Biochemist: The target is a DUF1330 domain-containing protein from Actinomycetes, possibly just one domain of it, and the binder is a 66-residue minibinder.

Target: MTAYAVAHLHDVDVNAEIVEYLRRIDGTLAPFGGKFIVHGGRQQVVEGPANGSVIVIEFPDYAAAQAWYASPEYQDILPLRTDNAVGVAVLADHCGGDHVATDVLPAALLGD

Starting binder: MPVYAKKYRDSERNRYEYELYYDYGDGSYDTYINRVYVSGDFSEDEQNAIIDKALAQYSDNPYRVD

Co-folded model of the target and the binder:
Amino acid sequence: MTAYAVAHLHDVDVNAEIVEYLRRIDGTLAPFGGKFIVHGGRQQVVEGPANGSVIVIEFPDYAAAQAWYASPEYQDILPLRTDNAVGVAVLADHCGGDHVATDVLPAALLGD
Amino acid sequence: MPVYAKKYRDSERNRYEYELYYDYGDGSYDTYINRVYVSGDFSEDEQNAIIDKALAQYSDNPYRVD
């Protein structure tokens, strides 16, 4: 099942290092099947204080996302971003095709 | 919704700081969106293109008030 790298970046310092990161990142993603699905498009703050840009990269599975992040090729360019942007980045797995919101609760709580 | 940027100079790091806001225009407080720095090492045309692209992400009708 697909997995995702999700980042929420703010205070980005657009400089030569960020430009280099952006030029090289697609090359680091390709061996692991990673593809941008949210990057630089429209977004709207609908709740709470705005927190910068949302980025989402889709991978074929969670292991591929983990292998990409840990790869020497990605790790080599990572400081170009982390030195020049503030935020969080997480790797997250698919919840499954039949997921409902209450599945995150213990079954004993829900009764039927 | 209009979006505007407040521009500041950061001479120590040779860059410009842009604070982006939604402008509600109805007397309410504007909502802070993000801060973007743009290196002074880029040409003025490049700097303007960078911030214009950032503003376009948030609004079809961005306005510069600074």

Where do they meet?

Structural biologist: The site centres on two stretches of the target, mostly loop, L9 to V19 and G40 to V45, with A50 to S53 alongside. All structures and outcomes here are computed, with no assay behind them.

The binder's third strand pairs with the first stretch: R35, Y37 and S39 make backbone hydrogen bonds to target D11, V12 and V14. Binder R35 and R15 form salt bridges with D11 and D13, while F42 and I50 lie against V14. At the second stretch, the binder's helix presents Q57 and Y58 to target Q43, and Y22 on its second strand meets V45.

Biochemist: Would the Y32L mutant be preferred over the starting design?

Structural biologist: No, neither is predicted to bind better. Binder Y32, on the third strand, only grazes target D11 and A50, and leucine only grazes N51, so the ring seems to contribute little. Binder N34 loses its contacts with H10 and D11 at no evident cost. We keep the starting design.

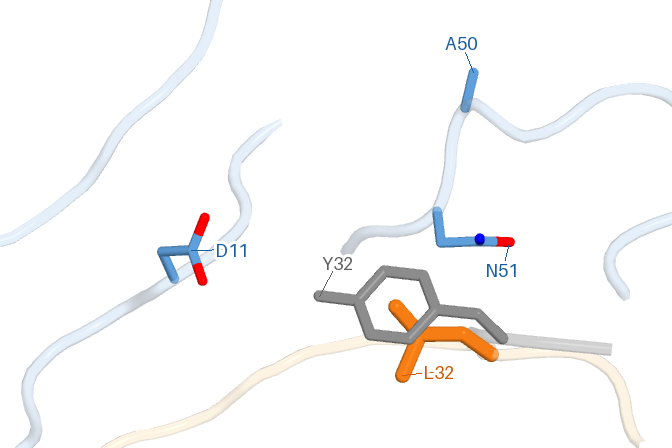
Binder Y32L near target D11, A50 and N51, with the old side chain gray, the new one orange and target residues blue. Each close-up shows one of several predicted models, with close polar atoms joined by dashes; the description keeps to bonds found in a majority of the models.

Biochemist: True or false: T31E+N34Q would cost the binder some predicted binding.

Structural biologist: False, it gains in the prediction and becomes the best design so far. Both changes are on the third strand. T31 has no lasting target contact, whereas E31 brushes V45. N34 rests on target H10 and G52 and hydrogen-bonds to the D11 backbone; the longer glutamine lies against N51 and G52 instead. Binder Y58 also takes over a hydrogen bond to Q43 from Q57. The changes come together, so neither can take the credit.

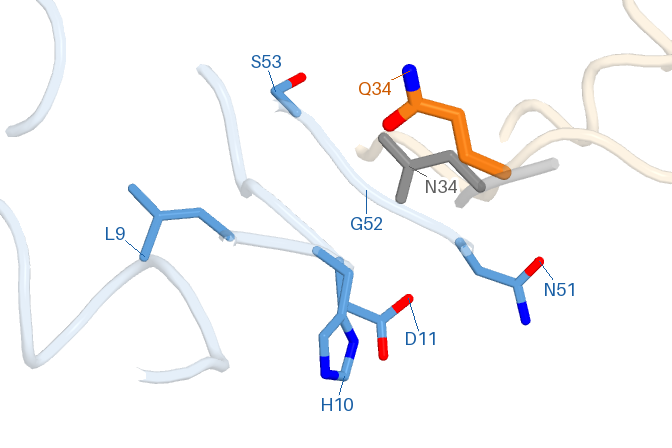
Binder N34Q among target H10, D11, N51 and G52.

Biochemist: Does G27D+N48D represent an improvement?

Structural biologist: No, predicted binding is neither better nor worse, so we leave these out. Binder positions 27, in a loop, and 48, in the helix, make no steady contact with the target before or after. Extra negative charge there appears immaterial.

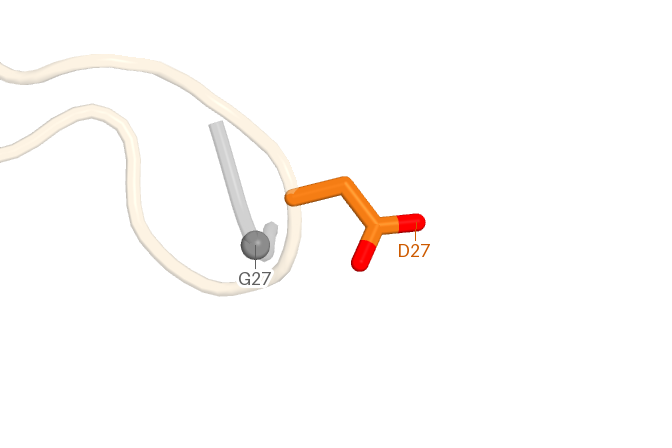
Binder G27D, with no target residue close enough to be drawn.

Biochemist: After R35I+F42V, how well does it bind?

Structural biologist: Probably far less well, and the prediction no longer places the binder with confidence. In the best design so far, R35 pairs with the target D11 backbone and offers its carboxylate a positive charge, while F42, in a loop, covers V14 and N15. Isoleucine cannot form that salt bridge, and valine has much less reach than phenylalanine. Either loss could be responsible, and both residues stay.

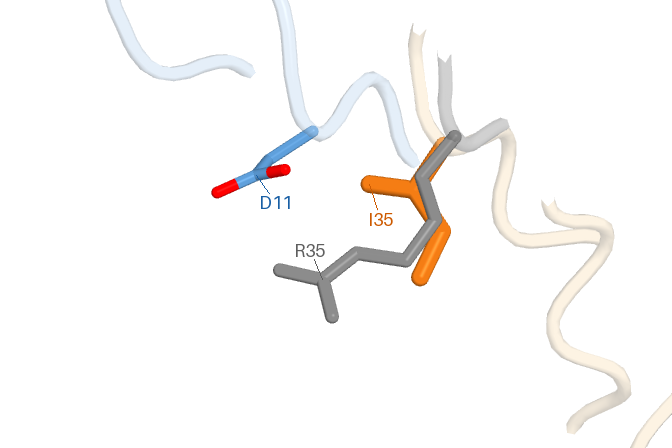
Binder R35I beside target D11.

Biochemist: True or false: I33Q+Y37F makes it a weaker binder.

Structural biologist: True, it is predicted to be weaker, and we drop it. Position 33 of the third strand only skims the target around V45, A50 and N51 with either side chain. F37 lies on D11 and D13 and keeps the backbone bonds to V12 and V14, just as tyrosine does. The contacts don't explain the loss; the missing hydroxyl or the more polar residue at 33 might matter.

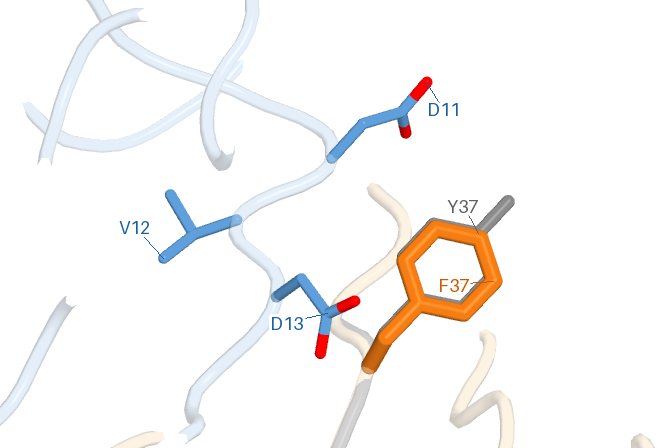
Binder Y37F beside target D11, V12 and D13.

Biochemist: Does binding rise after S39E?

Structural biologist: No, predicted binding falls a long way, so serine stays. Like S39, glutamate bonds backbone to backbone with target V14 and touches N15, and it even adds a hydrogen bond to the A16 backbone. The contacts give no reason for the fall. My inference is that a longer, negative side chain is unwelcome at this end of the strand, near the acidic D13.

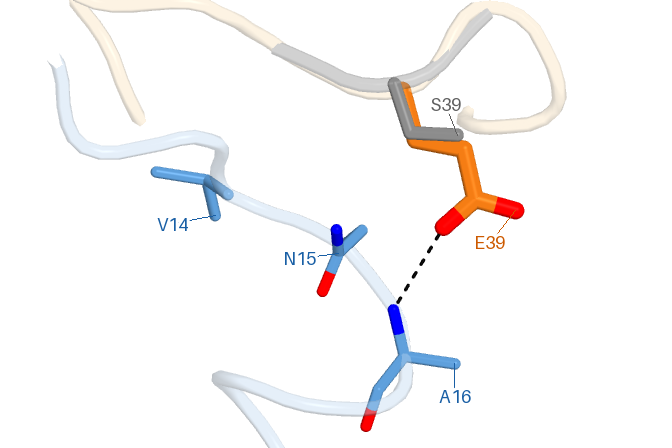
Binder S39E beside target V14, N15 and A16.

Biochemist: Would Y37W+Y58F be preferred over the best design so far?

Structural biologist: No, the best design so far is predicted to bind better and remains in place. The larger ring at 37 reproduces tyrosine's contacts with target D11 through V14. F58, on the helix, still leans on Q43 but has no hydroxyl to bond with it. Binder Q57 picks up a bond to Q43, and F42 reaches V19, evidently without compensating. I can't say which change does the harm.

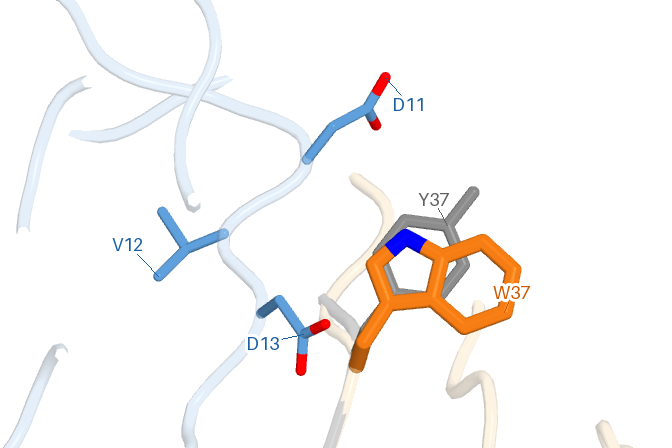
Binder Y37W beside target D11, V12 and D13.

Biochemist: True or false: V36F would cost it some binding.

Structural biologist: False, predicted binding is retained, though with no gain to carry forward. Binder V36 has only glancing contact with target V12 and V14, and phenylalanine with D11 and V12. Neighbouring side chains on a strand point opposite ways, so this one probably has little target surface to use.

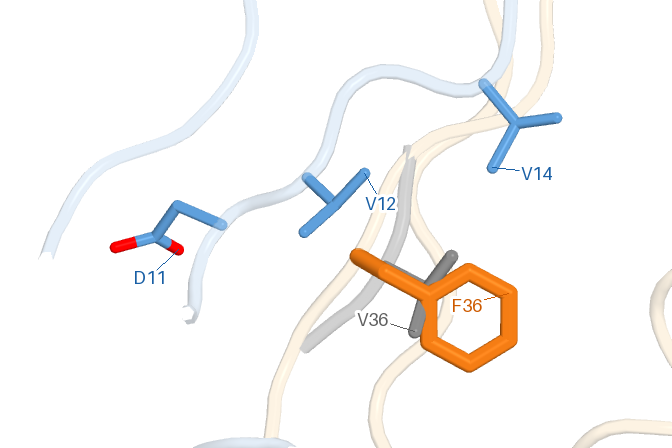
Binder V36F near target D11, V12 and V14.

Biochemist: Is Q34D an improvement?

Structural biologist: Yes, a predicted improvement, and it becomes the best design so far. Q34 lies against target N51 and G52. Aspartate keeps G52, returns to H10 and restores the hydrogen bond to the D11 backbone, while binder Y58 gains one to the G52 backbone. The shorter side chain may fit well enough to outweigh having its negative charge near D11's. Shape may not be everything, since the original asparagine makes similar contacts.

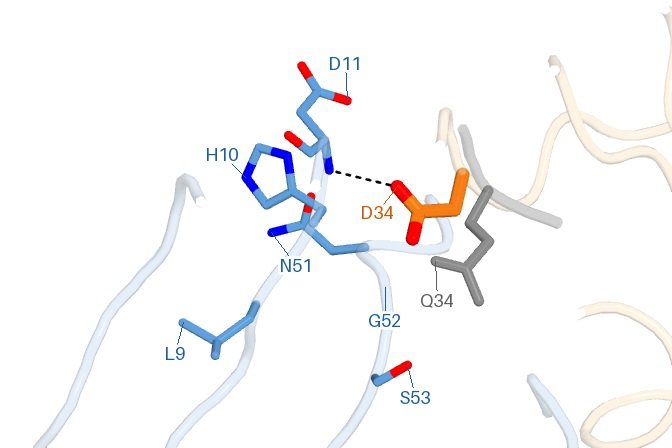
Binder Q34D among target H10, D11, N51 and G52.

Biochemist: After Y58W, how well does it bind?

Structural biologist: Probably about as well as before, so tyrosine stays for now. Y58 rests on target Q43 and bonds to the G52 backbone; tryptophan gives up that bond but spreads over Q43, V45 and G52. Binder D60 gains a salt bridge with R42, and Y63 meets V45 and V46, but Y22 lets go of V45 and D34 of G52. The gains and losses seem to cancel.

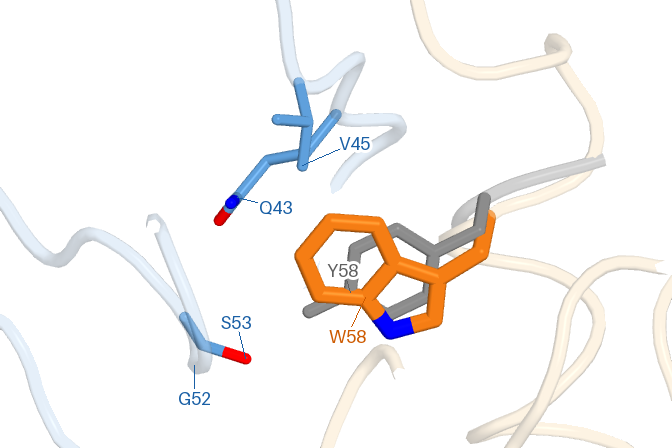
Binder Y58W beside target Q43, V45 and G52.

Biochemist: True or false: Y22W+D34K+R35G+Y58F weakens the binder.

Structural biologist: True, predicted binding is much weaker, with no reliable placement on the target, and we discard it. All these positions touch the target: Y22 at V45, D34 at H10, D11 and G52, R35 at D11, and Y58 at Q43 and G52. Glycine removes the salt bridge and may loosen the strand, lysine reverses the charge at 34, and neither new ring has a hydroxyl. The effects can't be separated.

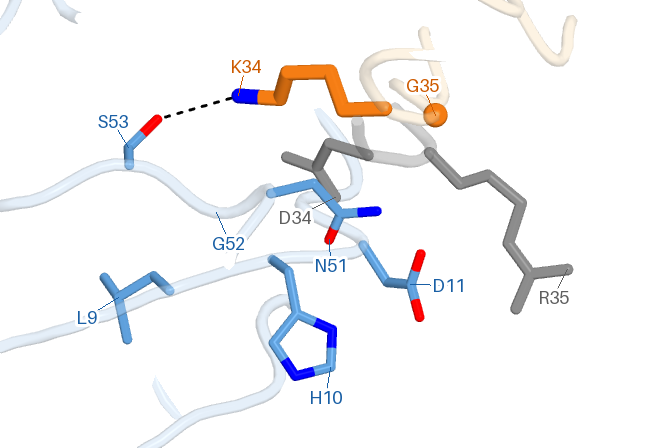
Binder D34K+R35G near target H10, D11, N51 and G52.

Biochemist: Does binding rise after S11A?

Structural biologist: No, it stays flat in the prediction, and the change is left out. Binder position 11 sits in a loop where neither serine nor alanine holds any contact with the target, so the hydroxyl appears dispensable.

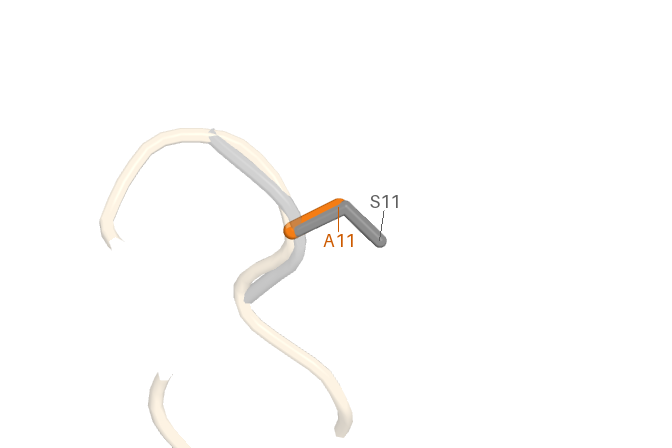
Binder S11A, with no target residue near enough to appear.

Biochemist: Would I33P+Y37R be preferred?

Structural biologist: No, we keep the best design so far, which is predicted to bind far better. R37 preserves tyrosine's backbone pairing and adds a salt bridge and a backbone-directed hydrogen bond with target D11. P33 presses on N51, which isoleucine only brushes, and binder Y22 loses V45. Proline lacks a backbone NH and suits strands poorly, so it may distort this one, though arginine could share the blame.

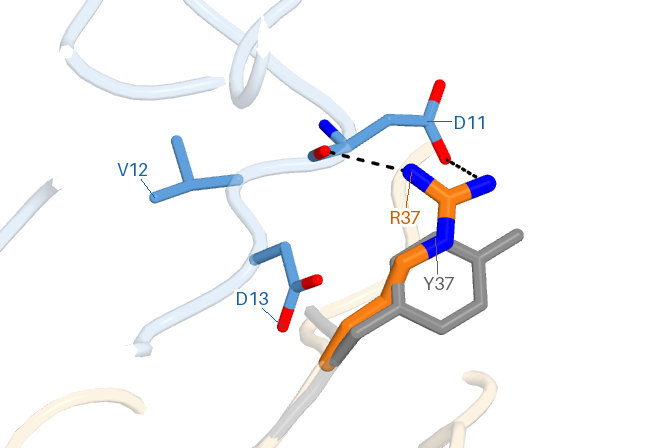
Binder Y37R beside target D11, V12 and D13.

Biochemist: True or false: S28E+Y58W+N61D+P62Y would cost it some binding.

Structural biologist: False, it gains predicted binding and is now the best design so far. W58 again trades tyrosine's bond to G52 for broader contact with target Q43, V45 and G52, but this time binder Y22 holds on to V45. Positions 28, in a loop, and 61 and 62, on the fourth strand, make no lasting target contact before or after. Since Y58W alone makes little difference, one or more of those changes presumably helps indirectly, perhaps through the binder's shape or charge.

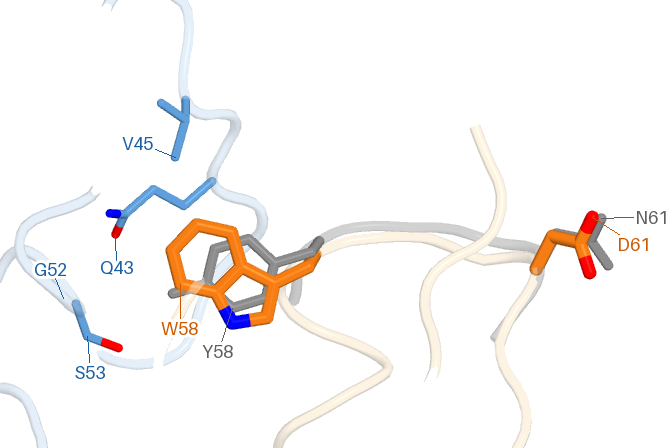
Binder Y58W+N61D, shown with target Q43, V45, G52 and S53.

Biochemist: Does I33L+Y37R represent an improvement?

Structural biologist: No, a predicted regression, which we set aside. Leucine, like isoleucine, hardly meets the target. Arginine keeps the backbone pairing and again forms a salt bridge with D11, but loses tyrosine's packing against it. Binder S39 leaves N15 and hydrogen-bonds to D13. With no proline present, suspicion falls more on arginine, though I33L may contribute.

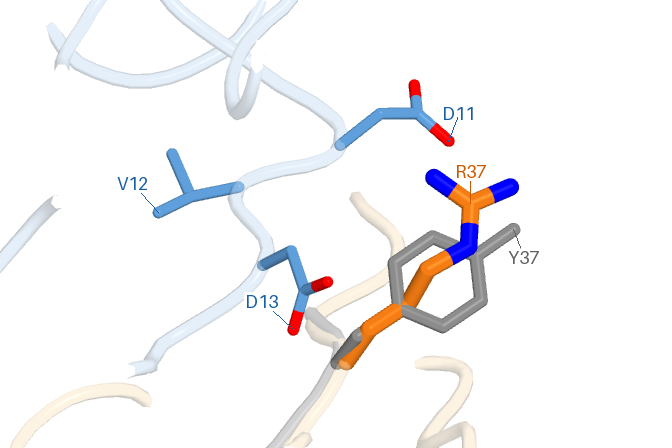
Binder Y37R with target D11, V12 and D13.

Biochemist: After Y37H, how well does it bind?

Structural biologist: Probably less well, so tyrosine stays. Histidine keeps the contacts with target D11 through V14 and adds a hydrogen bond to D11. Binder S39 swaps its packing on N15 for hydrogen bonds to D13 and N15. This change comes alone, so position 37 itself matters. Tyrosine's size and shape may suit that surface in a way extra polar bonds cannot replace.

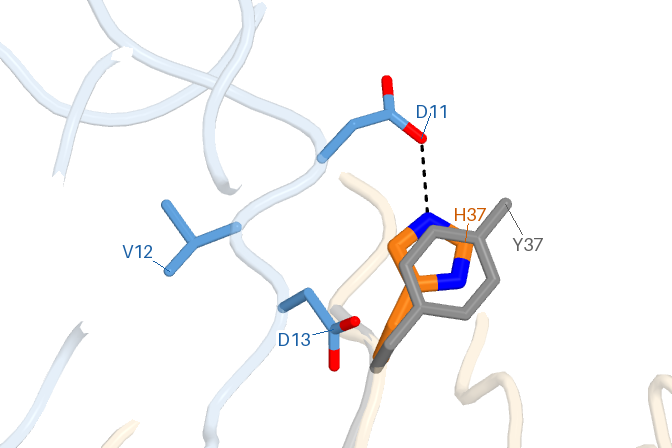
Binder Y37H beside target D11, V12 and D13.

Biochemist: Which design is best overall?

Structural biologist: The one carrying S28E+T31E+N34D+Y58W+N61D+P62Y relative to the start. It is predicted to bind far better than the starting design, with a confidently modelled interface.

Final binder: MPVYAKKYRDSERNRYEYELYYDYGDGEYDEYIDRVYVSGDFSEDEQNAIIDKALAQWSDDYYRVD

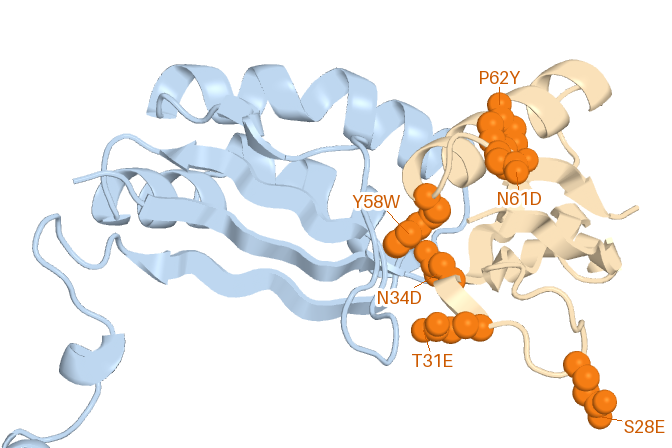
The whole final complex, with the target pale blue, the binder pale orange and side chains that differ from the start as orange spheres.

Biochemist: So what does this target want from a binder?

Structural biologist: The predictions favor a strand that pairs with the backbone of target D11, V12 and V14. Along it, they favor a short aspartate at binder 34 beside H10 and G52, arginine at 35 for D11, tyrosine at 37 across D11 and D13, and a small serine at 39. Binder R15 answers the charge on D13, and the hydrophobic F42 and I50 cover V14. At the other stretch, Y22 holds V45, the polar Q57 bonds to G41, Q43 and S53, and a large aromatic at 58, tyrosine or tryptophan, rests on Q43.

They argue against glutamate at 39 and against replacing Y37. Mutants that remove R35 or put proline in the strand also fare very badly, though always with other changes present. An added hydrogen bond or salt bridge is no guarantee here, as several mutants gain one and still lose predicted binding.